Side-chain replacements in a nanobody designed against ribosomal protein bL21

The site considered here on bL21, a protein of the bacterial large ribosomal subunit, posed a mixed chemical problem. Its strands and loops placed nonpolar side chains beside charged and polar groups, so a binder had to cover greasy surface while making up for any hydrogen bonds to water that it displaced. All structures and effects described here were predicted, and none came from measurement.

Target sequence: MYAIIETGGKQYKVEEGAVIRVEKLDVAPGEEVTFDKVLAVSKDDKLTCGTPLVSGTTVKAEVLEQGKGQKIIVFKYKPKKSYKKKQGHRQLYTKVKITNIG

Starting nanobody: QLQLVESGGGLVQAGGSMRLSCAASGSISDYMDGWHRQAPGKQRELVAAILDKNTGYDDSVKGRFTISRDNTKNTVYLQMNSLKVEDTAVYYCARRLFGGGVKIYWGQGTQVTVSS

Residues were numbered sequentially along each chain, without an antibody numbering scheme. In the starting model, the nanobody's binding loops (CDR1 to CDR3) all reached the target. Met32 of CDR1 lay against target Ala40, Leu47 and Cys49. In CDR2, Leu51 covered target Tyr2 and Ile4, while Asp52, Asn54 and Thr55 made polar contacts. CDR3 formed backbone hydrogen bonds with target Gly9 and Gln11. Each candidate was built from and compared with the best design so far, called the template.

The first candidate changed Lys53 to Arg in CDR2 and was predicted to associate with the target about as readily as the template. The lysine had no stable contact to lose, and arginine kept its charge, although the variant could not be placed reliably. The starting design remained the template.

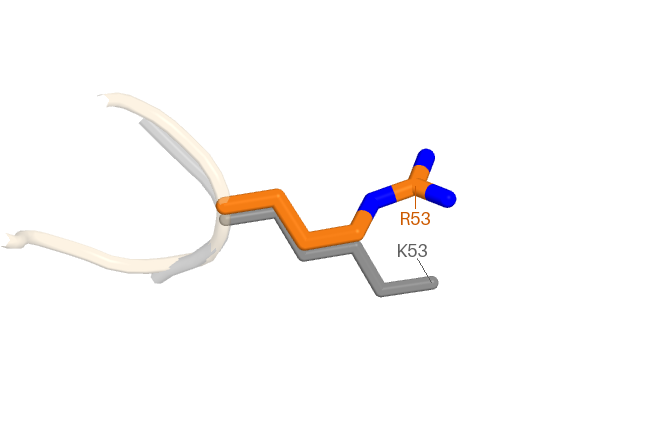
Lys53 to Arg, with no target residue near enough to draw; close-ups show the old side chain in gray, the new one in orange and target residues in blue. Only one of the repeated predictions is pictured each time, with dashes for its possible hydrogen bonds; a bond that most other predictions lack is treated as absent in the text.

Upon changing Gly56 to Leu in CDR2 and Arg96 to Gln in CDR3, the modelled complex formed less readily. Gly56 had grazed target Leu47, and Arg96 had rested against target Gln11 and Leu39. No dependable arrangement emerged, so crowding at position 56 and lost contact at 96 were both possible causes. Neither replacement was kept.

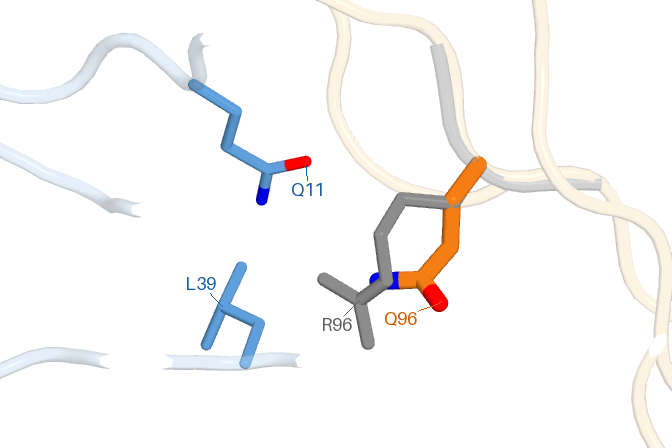
Arg96 to Gln, laid onto the template's pose, with target Gln11 and Leu39.

The model suggested that changing Asp52 to Tyr in CDR2 and Phe98 to Tyr in CDR3 left affinity lower than before. The first removed the carboxylate that formed a salt bridge with target Lys13, and the second added a hydroxyl to a ring lying on nonpolar target Ile4. Either could have been costly, but the new geometry was uncertain. The pair was discarded.

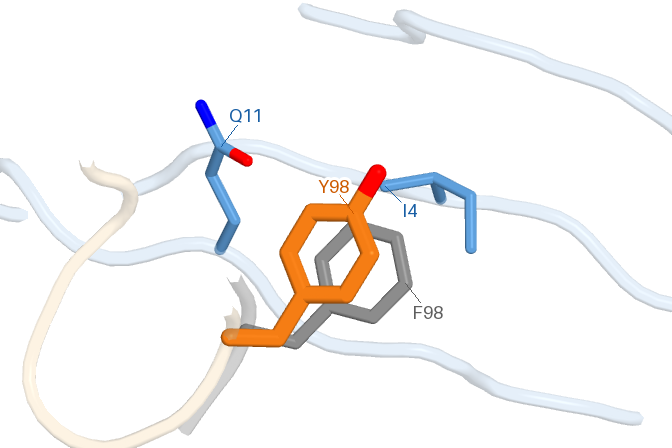
Phe98 to Tyr, laid onto the template's pose, with target Ile4 and Gln11.

With Met32 to Val, Leu51 to Arg and Arg96 to Ser, one in each loop, the candidate was predicted to rank below the template as a binder and was dropped. It had no well-defined position on the target. Valine and serine shortened side chains that had reached the target, while Arg51 put a charge where leucine had covered target Tyr2 and Ile4. Their effects could not be separated.

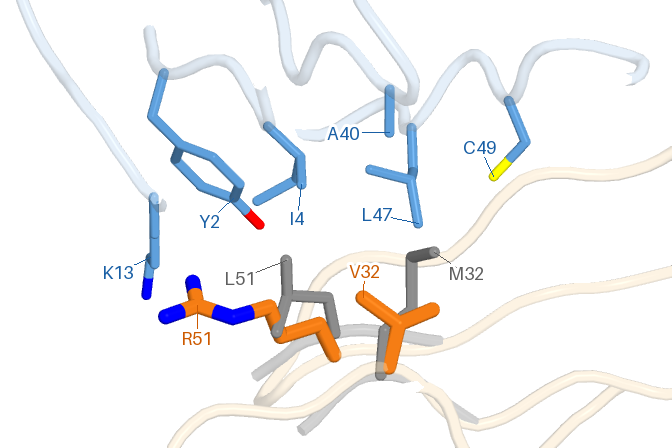
Leu51 to Arg and Met32 to Val, laid onto the template's pose, with target Tyr2, Ile4, Lys13, Ala40, Leu47 and Cys49.

In the candidate combining Leu51 to Phe and Asn54 to Ser in CDR2, predicted recognition of the target was about unchanged. Phe51 lay against target Tyr2 and Lys13, giving up the Ile4 contact and the backbone hydrogen bond to Tyr2. Ser54 kept the asparagine's hydrogen bonds to target Tyr2 and Ser42, and binder Thr55 gained a backbone hydrogen bond with target Asp45. Gains and losses may have cancelled, and the template stood.

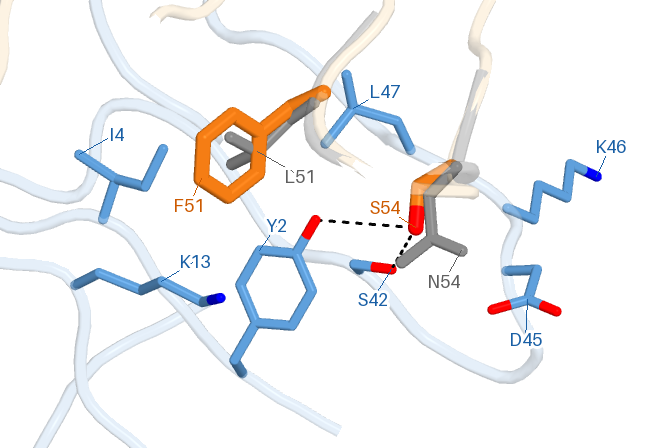
Asn54 to Ser and Leu51 to Phe, with target Tyr2, Ile4, Lys13, Ser42, Asp45 and Leu47.

Predicted binding held with Val102 to Pro in CDR3. Valine had touched target Glu6 and Gln11 and shared a backbone hydrogen bond with Gly9, whereas proline, which lacks an amide hydrogen, made no persistent contact. Binder Phe98 newly reached target Gln11 and Lys13, perhaps compensating, while framework Lys62 came near the like-charged target Lys46. The template was unchanged.

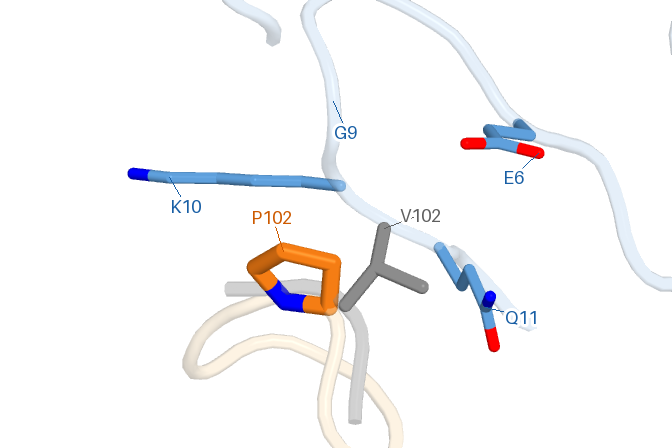
Val102 to Pro, with target Glu6, Gly9, Lys10 and Gln11.

A candidate carrying Leu97 to Val, Gly100 to Glu and Gly101 to Asp in CDR3 was predicted to associate about as readily as the template and was not adopted. Val97 lost a faint contact with target Gln11, and the acidic residues only brushed target Gly9 and Lys10, forming no salt bridge. Elsewhere, binder Phe98 gained contact with target Gln11 and Lys13, while binder Met32 lost target Cys49.

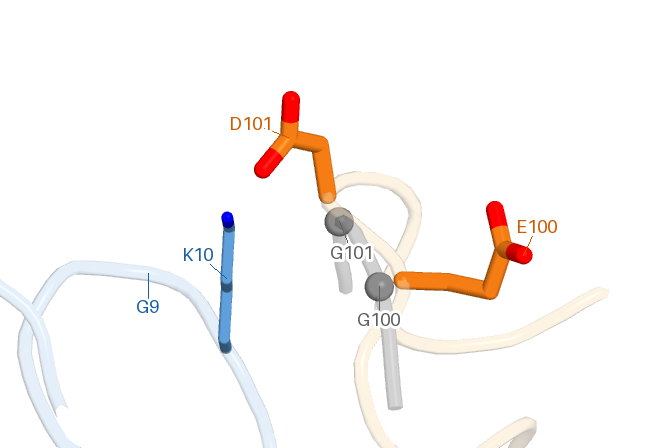
Gly100 to Glu and Gly101 to Asp, with target Gly9 and Lys10.

Upon changing Leu51 to Arg, Asp52 to Phe and Thr55 to Tyr, the modelled complex formed less readily, and its geometry was unresolved. These CDR2 replacements put a charge at a nonpolar contact, removed the acidic partner of target Lys13, and enlarged a residue whose backbone paired with target Leu47. Any of them might have been responsible, and none was retained.

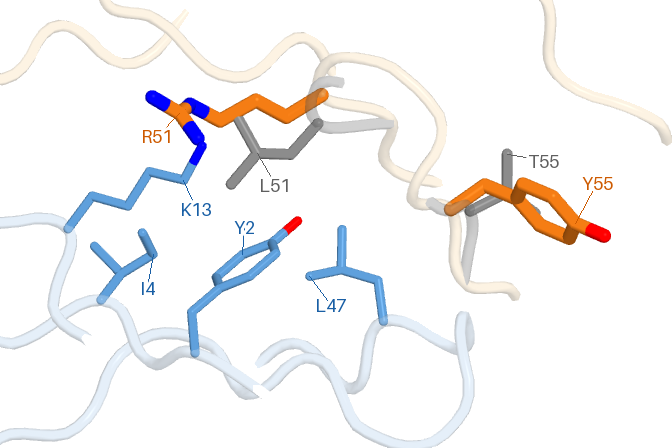
Leu51 to Arg and Thr55 to Tyr, laid onto the template's pose, with target Tyr2, Ile4, Lys13 and Leu47.

The model suggested that Asn54 to Ser alone left affinity higher than before. Serine preserved the hydrogen bonds to target Tyr2 and Ser42 and the contact with Asp45, and also reached Leu47. Binder Thr55 again gained a backbone hydrogen bond with target Asp45, plausibly because the shorter side chain at 54 let the backbones approach. By comparison, Phe51 had probably offset this benefit earlier. This candidate became the template.

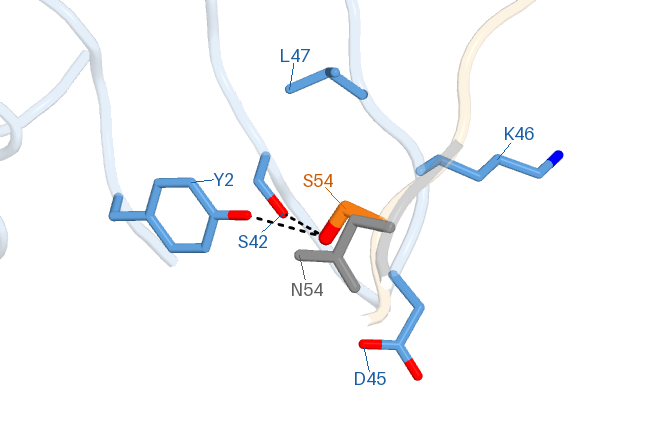
Asn54 to Ser, with target Tyr2, Ser42, Asp45, Lys46 and Leu47.

With Ser54 to Glu, the candidate was expected to rank far below the template as a binder, and no credible binding geometry was found. Glutamate was probably too long for the space between target Tyr2 and Ser42, and its charge may have been repelled by target Asp45. Serine was kept.

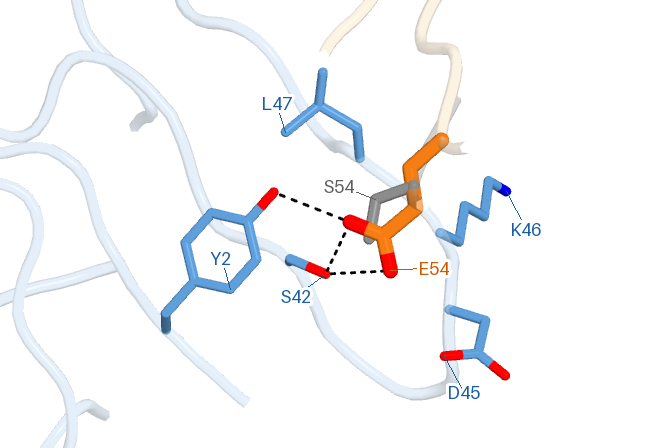
Ser54 to Glu, with target Tyr2, Ser42, Asp45, Lys46 and Leu47.

In the Ser54 to Tyr candidate, predicted recognition was far poorer, again without a reliable placement. Tyrosine offered a hydroxyl, as serine did, but at the far end of a bulky ring. Because it was uncharged, the result suggested that size alone could disrupt the fit beside target Tyr2 and Ser42. It was rejected.

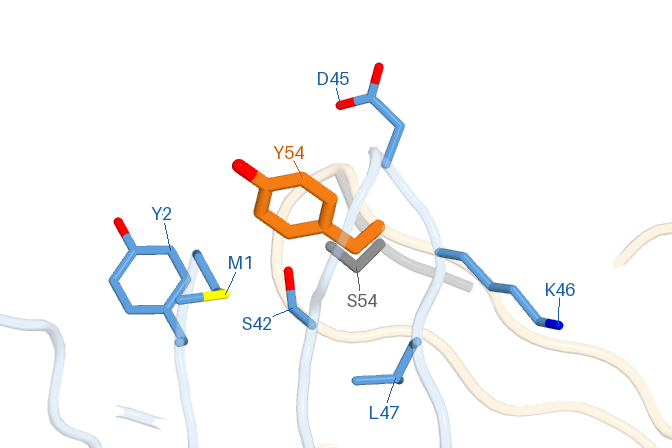
Ser54 to Tyr, with target Met1, Tyr2, Ser42, Asp45, Lys46 and Leu47.

Computed binding worsened greatly with Gly56 to Leu in CDR2 plus Arg96 to Ser and Lys103 to His in CDR3. In the template, Gly56 skirted target Leu47, Arg96 touched and hydrogen-bonded to target Gln11, and Lys103 had no lasting partner. Positions 56 and 96 were thus the likelier causes, though the variant's contacts could not be established. The template stayed.

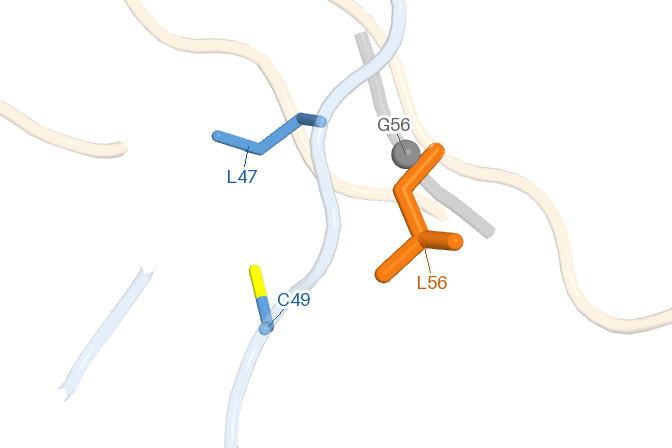
Gly56 to Leu, with target Leu47 and Cys49.

A candidate with Lys53 to Arg in CDR2 and both Gly101 to Asn and Val102 to Pro in CDR3 was predicted to associate more readily than the template. Val102 had no stable contact in this template, whereas Pro102 settled against target Lys10 and Gln11. Position 53 still only grazed target Asp45, and position 101 remained without a regular partner. Proline may have stiffened the loop in a useful shape, but it and Arg53 had each been neutral in the starting design, so no single replacement could be credited. All three were carried forward.

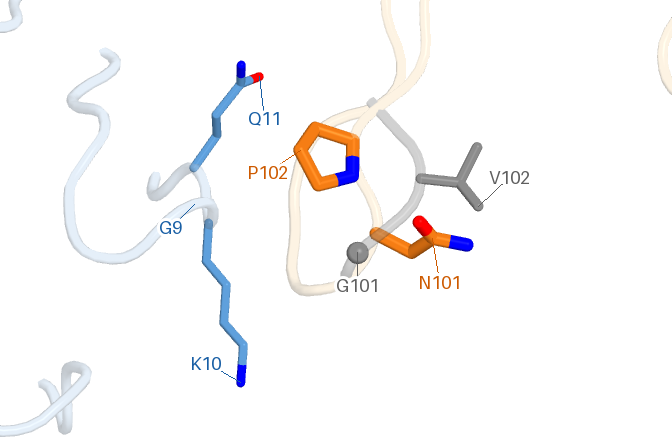
Val102 to Pro and Gly101 to Asn, with target Gly9, Lys10 and Gln11.

Upon changing Ile28 to Phe in CDR1 and Gly100 to Asp in CDR3, the modelled complex formed more readily. Where glycine had merely brushed target Gly9 and Lys10, Asp100 lay against Lys10 and formed a salt bridge with it. Neither residue at position 28 engaged the target consistently. The charge pair was the likelier explanation, although it was not tested alone. Glu100 had made no such bridge earlier, so side-chain length or the surrounding loop may have mattered. Both replacements entered the template.

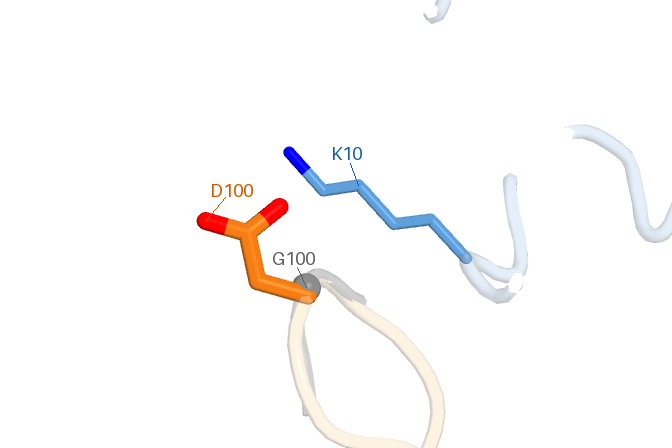
Gly100 to Asp, with target Lys10.

The model suggested that Pro102 to Asp left affinity far lower than before. Aspartate still touched target Lys10 and Gln11, and binder Arg96 regained its hydrogen bond to Gln11, while binder Asp100 lost its close packing with Lys10. These modest shifts did not explain so large a decline. Loss of proline's rigidity or repulsion between the two aspartates may have contributed. Proline was retained.

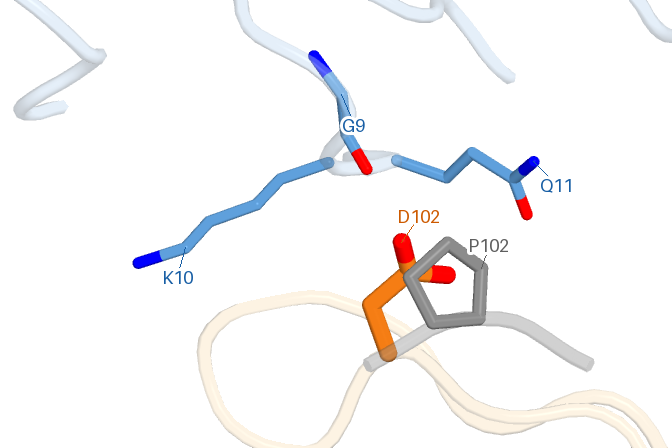
Pro102 to Asp, with target Gly9, Lys10 and Gln11.

With Gly56 to Ile in CDR2, the candidate was predicted to rank below the template as a binder. Isoleucine made fuller contact with target Leu47, binder Ser54 reached target Lys46 and Leu47, and binder Asp52 gained a hydrogen bond to target Tyr2. However, the binder's Met32 lost target Leu47, its framework Leu46 lost target Cys49, and its Leu51 lost the backbone hydrogen bond to target Tyr2. The added bulk seemed to displace more useful contacts than it created, and glycine stayed.

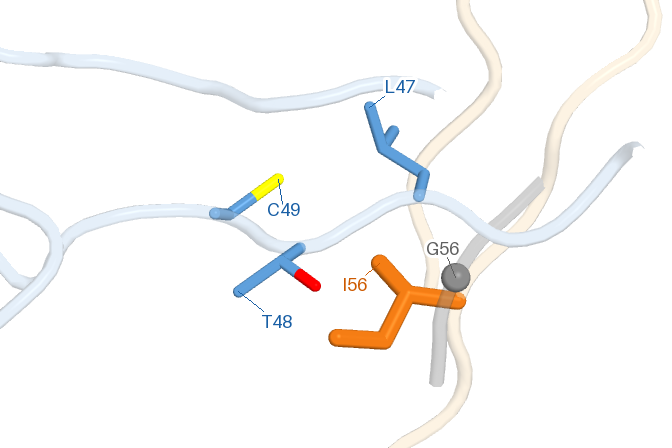
Gly56 to Ile, with target Leu47, Thr48 and Cys49.

Predicted binding worsened with Ser54 to Asn, which restored the starting residue. Asparagine still hydrogen-bonded to target Tyr2 and Ser42, but binder Thr55 lost its backbone hydrogen bond with target Asp45. This mirrored the forward replacement and supported the inference that a small residue at 54 allowed closer backbone pairing. The template was kept.

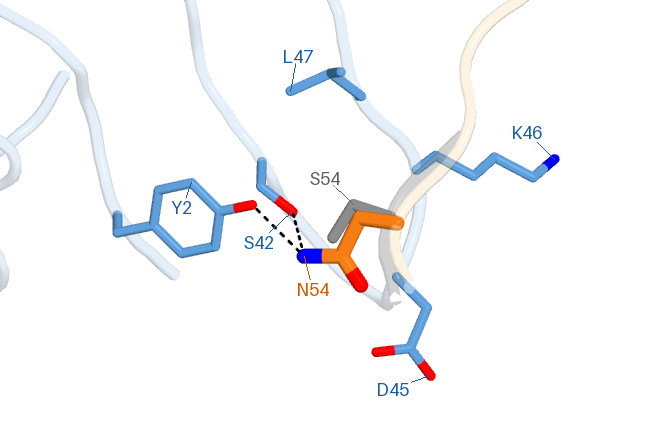
Ser54 to Asn, with target Tyr2, Ser42, Asp45, Lys46 and Leu47.

The best design overall carried Ile28 to Phe, Lys53 to Arg, Asn54 to Ser, Gly100 to Asp, Gly101 to Asn and Val102 to Pro. It was predicted to be a far better binder than the starting nanobody, and its interface was modelled with moderate confidence.

Final nanobody: QLQLVESGGGLVQAGGSMRLSCAASGSFSDYMDGWHRQAPGKQRELVAAILDRSTGYDDSVKGRFTISRDNTKNTVYLQMNSLKVEDTAVYYCARRLFGDNPKIYWGQGTQVTVSS

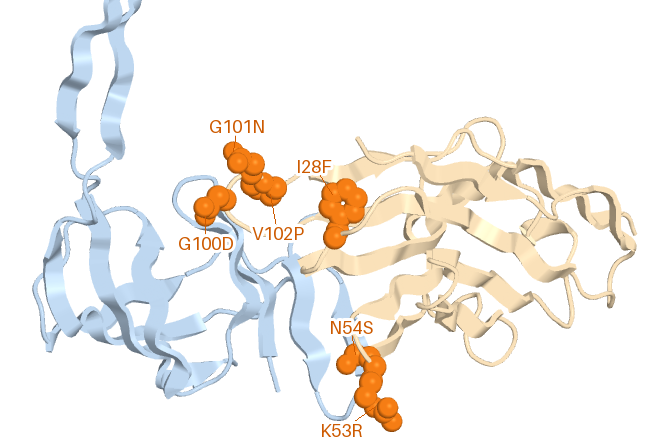
The whole final complex, with the target in pale blue, the binder in pale orange and side chains that differ from the start as orange spheres.

Taken together, the predictions favored a binder that paired its backbone with the target's, through Thr55 with target Asp45 and Leu47 and through Gly99 with target Gln11. The clearest side-chain preference was for a small hydrogen-bonding residue at 54, where serine outperformed asparagine, glutamate and tyrosine. Glycine was preferred to isoleucine at 56, and proline strongly to aspartate at 102. Nonpolar binder residues Met32, Leu46, Leu51 and Phe98 covered target Tyr2, Ile4, Leu47 and Cys49, while acidic Asp52 and Asp100 met target Lys13 and Lys10, although none of these binder residues was varied alone. The predictions argued against bulk at 54 or 56 and, less certainly, against arginine at 51, losing the acid at 52 or shortening Arg96. They favored negative charge where it could pair directly with a target lysine, since merely placing an acid nearby brought no evident gain.